Editing an antibody Fv against bacterial thioredoxin

Target sequence: MTNEGEKEFPKSFNRLIKESDKPVLVDFFATWCKPCNAVSPTIKKLAKEYKGRILTIKIDIDVKRHVQSRYHVISVPTIMLFWKGEELLRISGAQSYEHYKEQIELHLPKE

Starting Fv: VH: DVQLQESGPGLVKPSQSLSLTCTVTGYSTKGRYFENWIRQFPGNELEWMGYIGEEGSPSYNPSLKSRISITRDTSKNQFFLQLNPVTTEDTATYYCARLEVKEGALQYWGQGTLVTVSA VL: DIKMTQSPSLMSASPGEKVTMTCSASSSSNNMYWYQQKPRSSPKPWIYLVSNLLSGVPARFSGSGSGTSYSLTISSMEAEDAATYYCQQHDGTLSTFGAGTKLEIK

The site comprised thioredoxin's helical stretch from Arg65 to Arg70, the following loop from His72 to Ser75, and neighbours including Trp32, Ile61, Asp62, Arg90 and Ser92. Antibody residues carry H: (heavy) or L: (light) and are numbered sequentially along each chain; unprefixed residues are the target's. Nothing was measured, and all structures and binding outcomes are model predictions.

The first trial combined H:Gly31Pro, H:Glu103Thr and L:Gly92Ala. H:Gly31 had no steady contact, H:Glu103 grazed Ser75, and L:Gly92 grazed His72, Ile74 and Arg90. Predicted binding was essentially unchanged, so the starting design stayed. L:Ala92 rested on His72 while H:Lys102 lost a backbone hydrogen bond to Val76, perhaps an even trade.

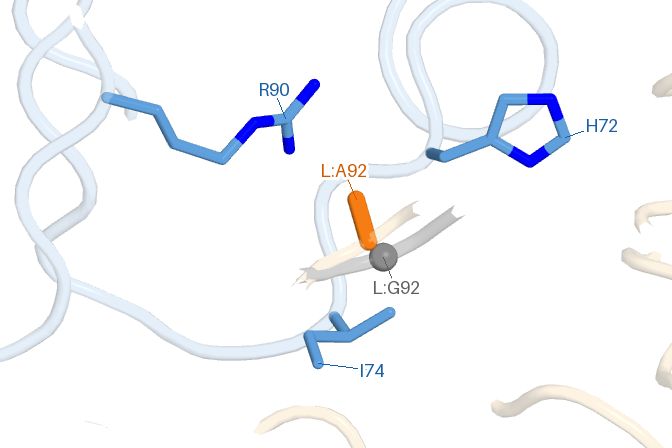
L:Gly92Ala beside His72, Ile74 and Arg90, with the old side chain gray, the new one orange and target residues blue. The close-ups each come from a single predicted structure, whose polar contacts are dashed; the text counts only contacts that most of the models share.

Next came H:Leu99Phe, H:Glu100Pro and L:Leu49Glu. H:Leu99 lay against Ile74, which H:Glu100 only brushed, and L:Leu49 skimmed Ser75, Ser92 and Gly93. Predicted binding was weaker. The pose shifted, H:Phe99 found no steady partner, and the other new residues made only glancing contact. Lost hydrophobic packing at H:99 may have contributed.

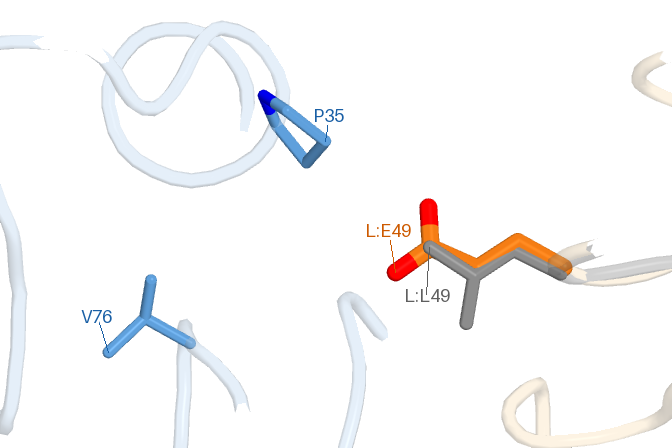
L:Leu49Glu near Pro35 and Val76, with the old binder laid onto the new pose.

H:Phe34Leu, H:Gly104Gln and L:Gly92Phe replaced a ring lying on His72 and Ile74 and two glycines that scarcely reached the target. The model predicted much weaker binding. H:Gln104 reached Trp32, Ser75 and the Val76 backbone, and L:Phe92 met Arg90, but the pose moved and H:Leu34 lacked the His72 contact. The added bulk may have displaced the antibody.

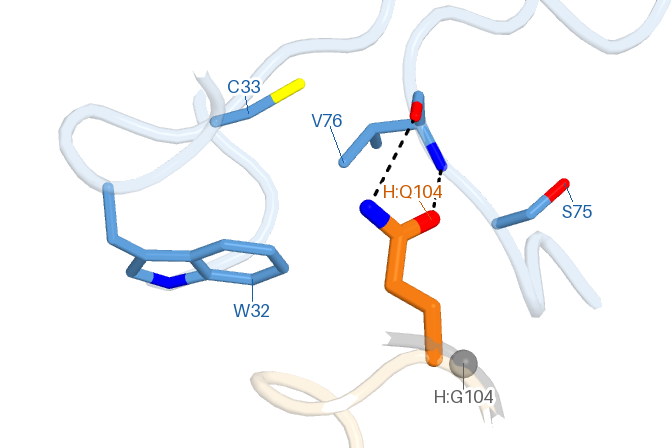
H:Gly104Gln with Trp32, Cys33, Ser75 and Val76, the old binder laid onto the new pose.

The fourth trial made H:Gly31Ser, H:Ser57Tyr and H:Gly104Ser. Only H:Gly104 had touched the target, lightly, at Ile74 and Ser75. Predicted binding was stronger, and this became the best design so far. H:Tyr57 hydrogen-bonded to His66 and lay along His66, Ser69 and Arg70. H:Ser104 bonded to the Ile74 backbone and met Ser75, while H:Ser31 found no partner. Covering more of the helix and loop probably helped, though the credit could not be divided.

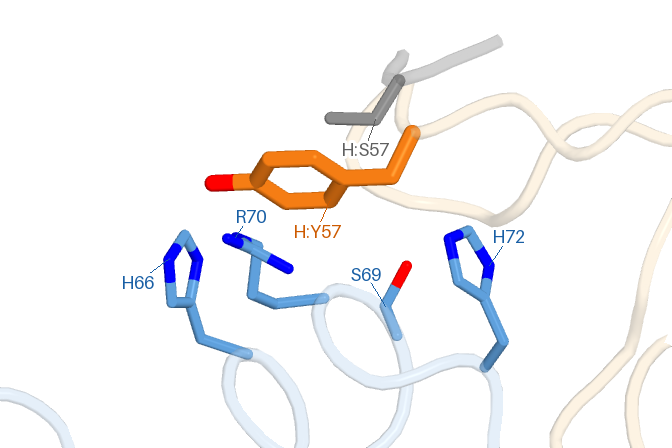
H:Ser57Tyr with His66, Ser69, Arg70 and His72.

H:Glu55Leu changed a residue that sat against Ser69 and hydrogen-bonded to it. Predicted binding held level, and the edit was not kept. Leucine leaned on Arg65, His66 and Ser69, so nonpolar packing apparently could stand in for those bonds.

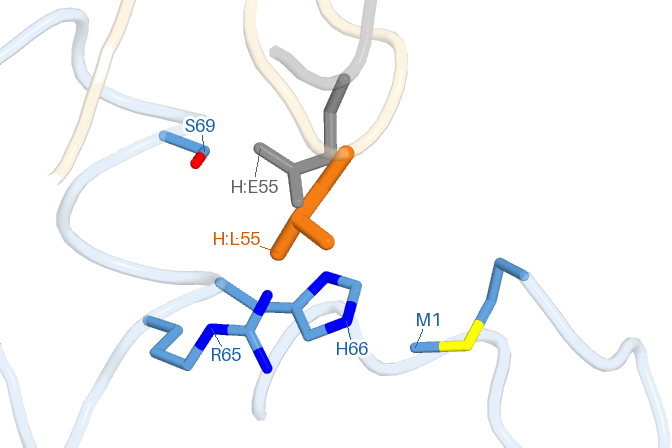
H:Glu55Leu with Met1, Arg65, His66 and Ser69.

H:Glu55Leu was then combined with H:Arg32Tyr and L:Asn30Pro. H:Arg32 had hydrogen-bonded to Gln68 and the Arg65 backbone, and L:Asn30 to the Ala94 backbone. Predicted binding came out far weaker. H:Tyr32 bonded to Asp62 instead, and L:Pro30 simply rested on Gln95. Since the leucine alone had been neutral, the lost bonds at H:32 and L:30 were likelier causes.

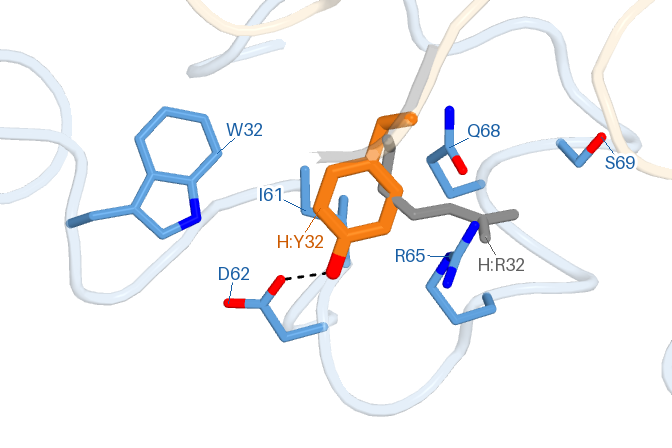
H:Arg32Tyr with Trp32, Ile61, Asp62, Arg65, Gln68 and Ser69.

H:Phe34Tyr added a hydroxyl to the ring nestled among Gln68, His72, Val73 and Ile74. This weakened predicted binding. Tyrosine hydrogen-bonded to Gln68 and the Val73 backbone but no longer lay on His72. The new bonds probably did not repay the cost of burying a polar group and disturbing the fit.

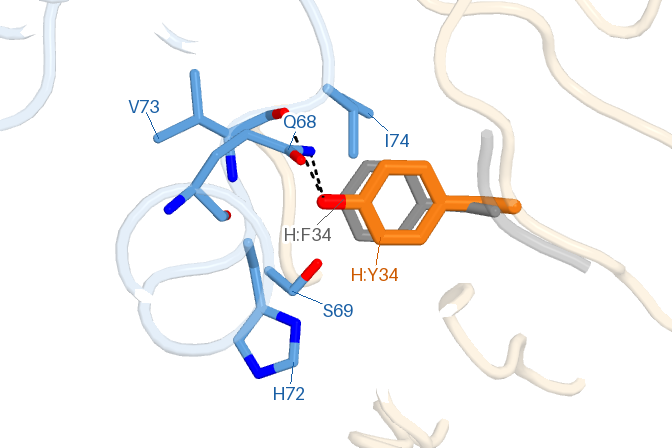
H:Phe34Tyr with Gln68, Ser69, His72, Val73 and Ile74.

L:His90Asn altered a residue resting on Ile74. Stronger binding was predicted, making this the best design so far. Asparagine rested on Ile74 too, and the contacts did not explain the gain.

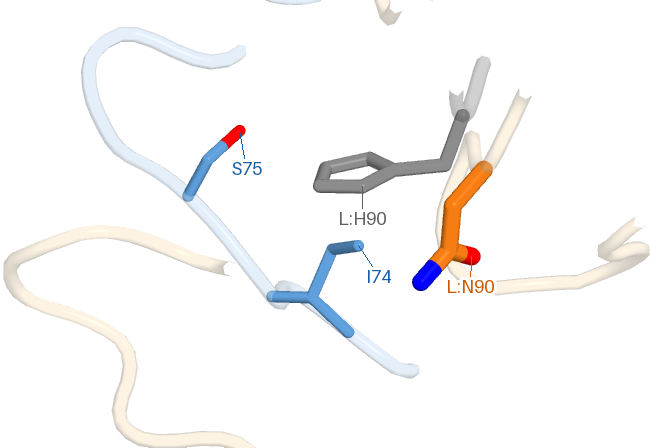
L:His90Asn beside Ile74 and Ser75.

H:Tyr57Asn removed the ring lying across Ser69 and Arg70. Predicted binding became weaker. Asparagine only skimmed those residues and His72, suggesting that the position needed tyrosine's reach and broad face.

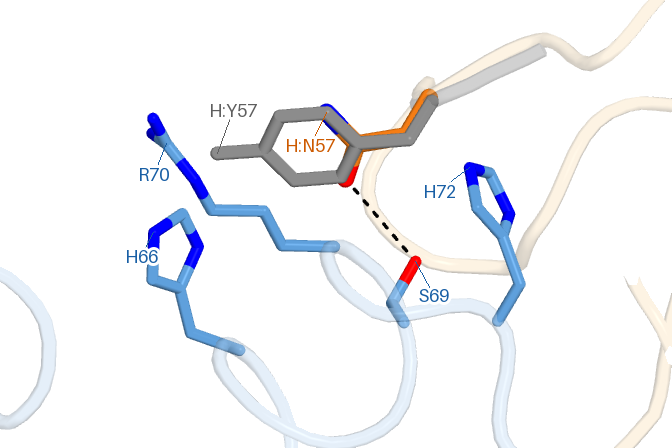
H:Tyr57Asn with His66, Ser69, Arg70 and His72.

The tenth trial joined H:Gly53Glu, H:Ser59Ala and H:Lys102Leu. The glycine had no steady contact, the serine grazed His72, and the lysine lay on Trp32. Predicted binding was much weaker. H:Ala59 and H:Leu102 kept their predecessors' contacts and H:Glu53 bonded to Ser69, but H:Phe34 lost Gln68 and His72, and H:Arg32 lost its Arg65 backbone bond. A side chain at H:53 may have crowded these neighbours.

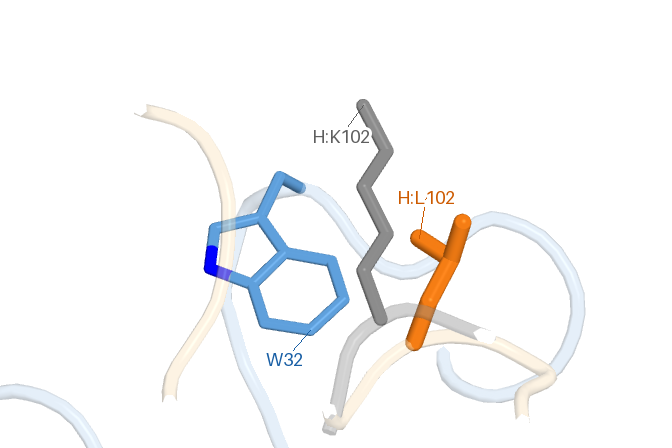
H:Lys102Leu beside Trp32.

H:Phe34Ser, H:Tyr57Glu and L:Gly92Met replaced the ring between helix and loop, the ring on Ser69 and Arg70, and a glycine brushing His72 and Ile74. Predicted binding was far weaker. The model could not place the antibody reliably, so no new contacts could be read. Losing both aromatic surfaces was a plausible cause.

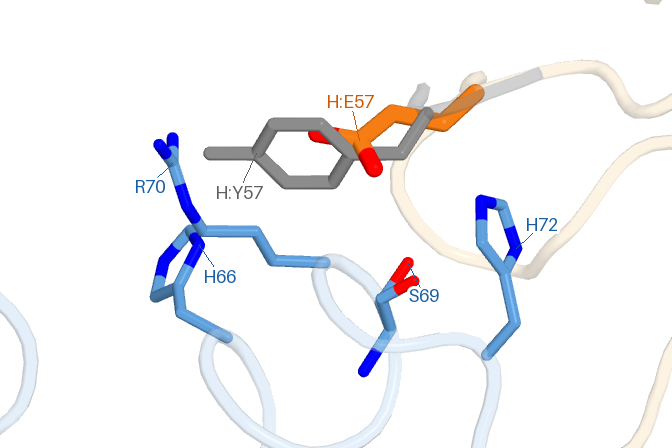
H:Tyr57Glu with His66, Ser69, Arg70 and His72.

H:Arg32Lys, L:Asn30Tyr and L:Gly92Val followed. The arginine had bonded to Gln68 and the Arg65 backbone, the asparagine to Gln95 and the Ser92 backbone, and the glycine had little contact. Much weaker binding was predicted. H:Lys32 formed a salt bridge with Asp62 and L:Val92 met Arg90, but the old hydrogen bonds vanished, as did H:Tyr51's bond to His72. Keeping the positive charge apparently could not preserve that network.

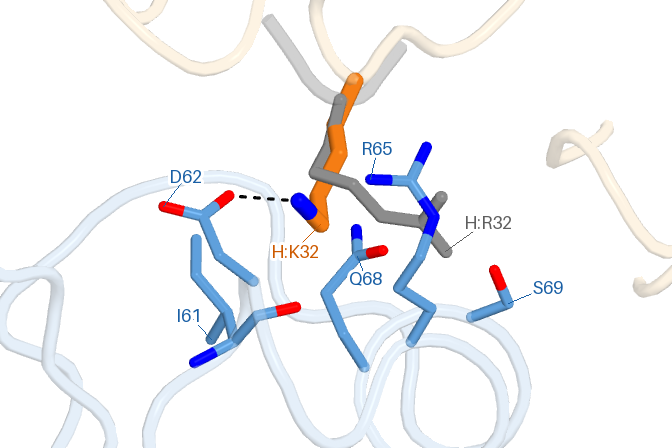
H:Arg32Lys with Ile61, Asp62, Arg65, Gln68 and Ser69.

H:Glu54Gln neutralized a residue that had paired with Arg65 in the starting design but now merely brushed Ser69. Predicted binding grew stronger, giving a new best design so far. Glutamine stayed just as peripheral, but H:Glu55 gained contact with Arg65 and a hydrogen bond to Ser69, and H:Phe34 reached Ser69. Removing one of two adjacent negative charges may have let the loop settle.

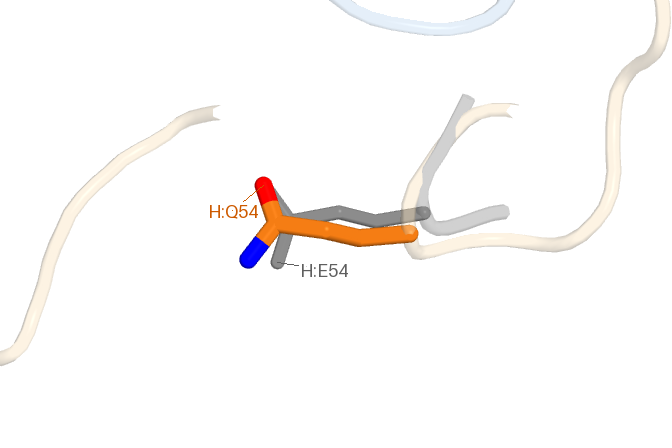
H:Glu54Gln, with no target residue close enough to be drawn.

H:Arg32Pro was tried alone, replacing the arginine bonded to Gln68 and the Arg65 backbone. The prediction was for weaker binding. Proline touched Ile61, Arg65 and Gln68 but could donate no hydrogen bonds, and H:Glu55 lost its bond to Ser69. Arginine's bonds seemed to outweigh any repulsion from Arg65.

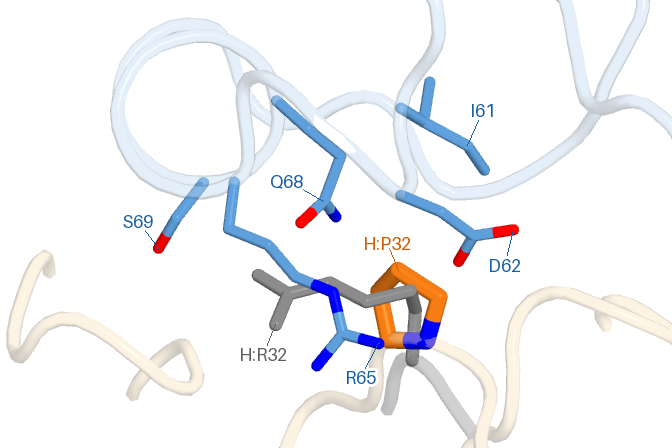
H:Arg32Pro with Ile61, Asp62, Arg65, Gln68 and Ser69.

H:Arg32Pro was also paired with H:Glu55Asp and L:Asp91Tyr. Besides the bonded arginine, this changed a glutamate spanning Arg65, His66 and Ser69 and an aspartate grazing His72, Ile74 and Arg90. Predicted binding was far weaker. Proline again lacked arginine's bonds, L:Tyr91 only grazed Arg90, H:Asp55 held only Ser69, and H:Tyr57 lost His66 and Ser69. The shorter acid may have compounded the proline's cost by drawing its loop out of position.

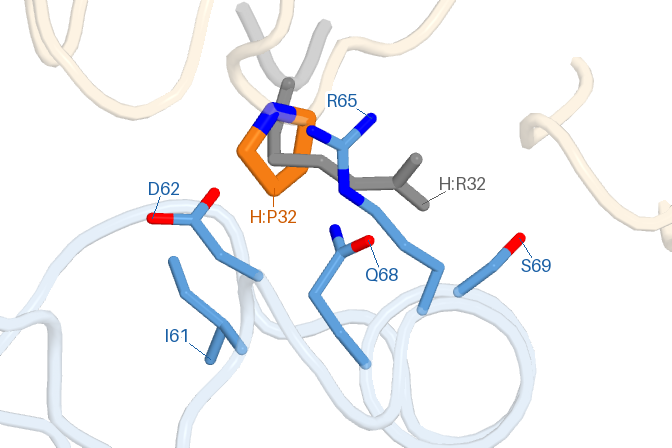
H:Arg32Pro in the combined variant, with Ile61, Asp62, Arg65, Gln68 and Ser69.

L:Asp91Tyr on its own replaced that same lightly engaged aspartate. Predicted binding stayed about the same, and the edit was left out. Tyrosine hardly reached Arg90, so the position probably contributed little.

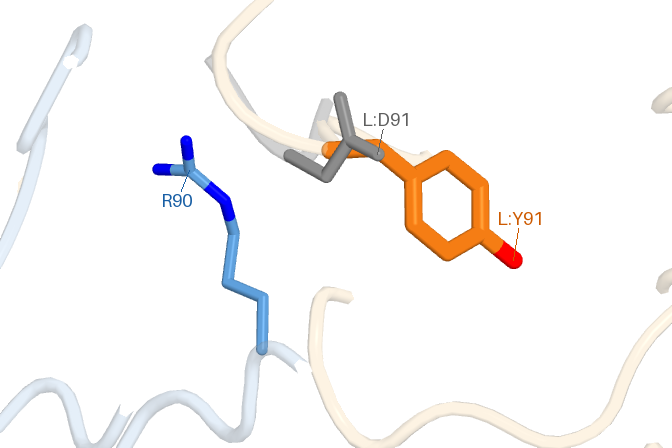
L:Asp91Tyr near Arg90.

L:Asn90Trp enlarged a side chain lying against Ile74. No clear change in binding was predicted, and asparagine stayed. Tryptophan kept that contact, and H:Tyr51 gained Ile74 as H:Leu99 lost it. With both small and large residues tolerated, size alone seemed not to govern this position.

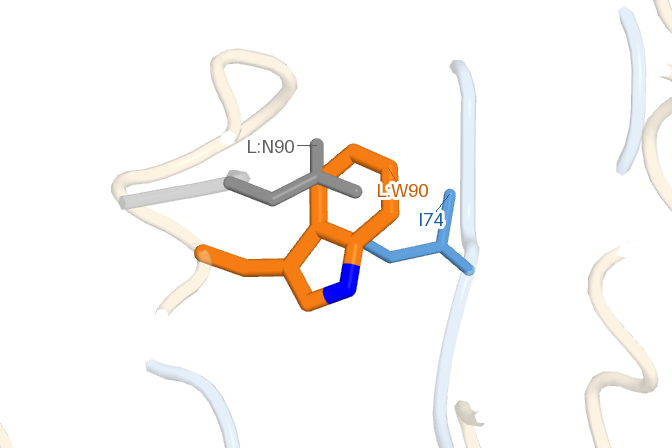
L:Asn90Trp beside Ile74.

The best design overall carried H:Gly31Ser, H:Glu54Gln, H:Ser57Tyr, H:Gly104Ser and L:His90Asn. It had a confidently modelled interface and far stronger predicted binding than the start.

Final Fv: VH: DVQLQESGPGLVKPSQSLSLTCTVTGYSTKSRYFENWIRQFPGNELEWMGYIGQEGYPSYNPSLKSRISITRDTSKNQFFLQLNPVTTEDTATYYCARLEVKESALQYWGQGTLVTVSA VL: DIKMTQSPSLMSASPGEKVTMTCSASSSSNNMYWYQQKPRSSPKPWIYLVSNLLSGVPARFSGSGSGTSYSLTISSMEAEDAATYYCQQNDGTLSTFGAGTKLEIK

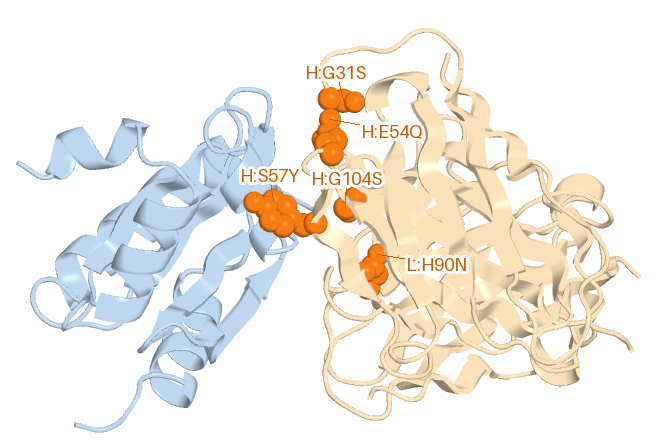
The final complex, target pale blue and binder pale orange, with side chains that differ from the start as orange spheres.

The predictions favored a binder that held both the helix and the adjoining loop. Phenylalanine at H:34 bridged them, and tyrosine at H:57 covered His66, Ser69 and Arg70. Arginine at H:32 supplied hydrogen bonds to Gln68 and the Arg65 backbone. Neutral glutamine was preferred at H:54, while H:55 accepted glutamate or leucine. H:Leu99, H:Val101 and L:Asn90 surrounded Ile74, with tryptophan also tolerated at L:90. H:Tyr51 on His72, H:Lys102 on Trp32, H:Ser104 on Ser75 and L:Asn31 on Ser92 added contacts that were never tested singly.

The predictions argued against a hydroxyl at H:34, a short side chain at H:57, and giving up arginine at H:32. Bulk at H:53 or L:92 and replacing L:Asn30 also looked risky, although these were tried only in combination. New hydrogen bonds or salt bridges did not improve predicted binding when they came at the expense of the established fit.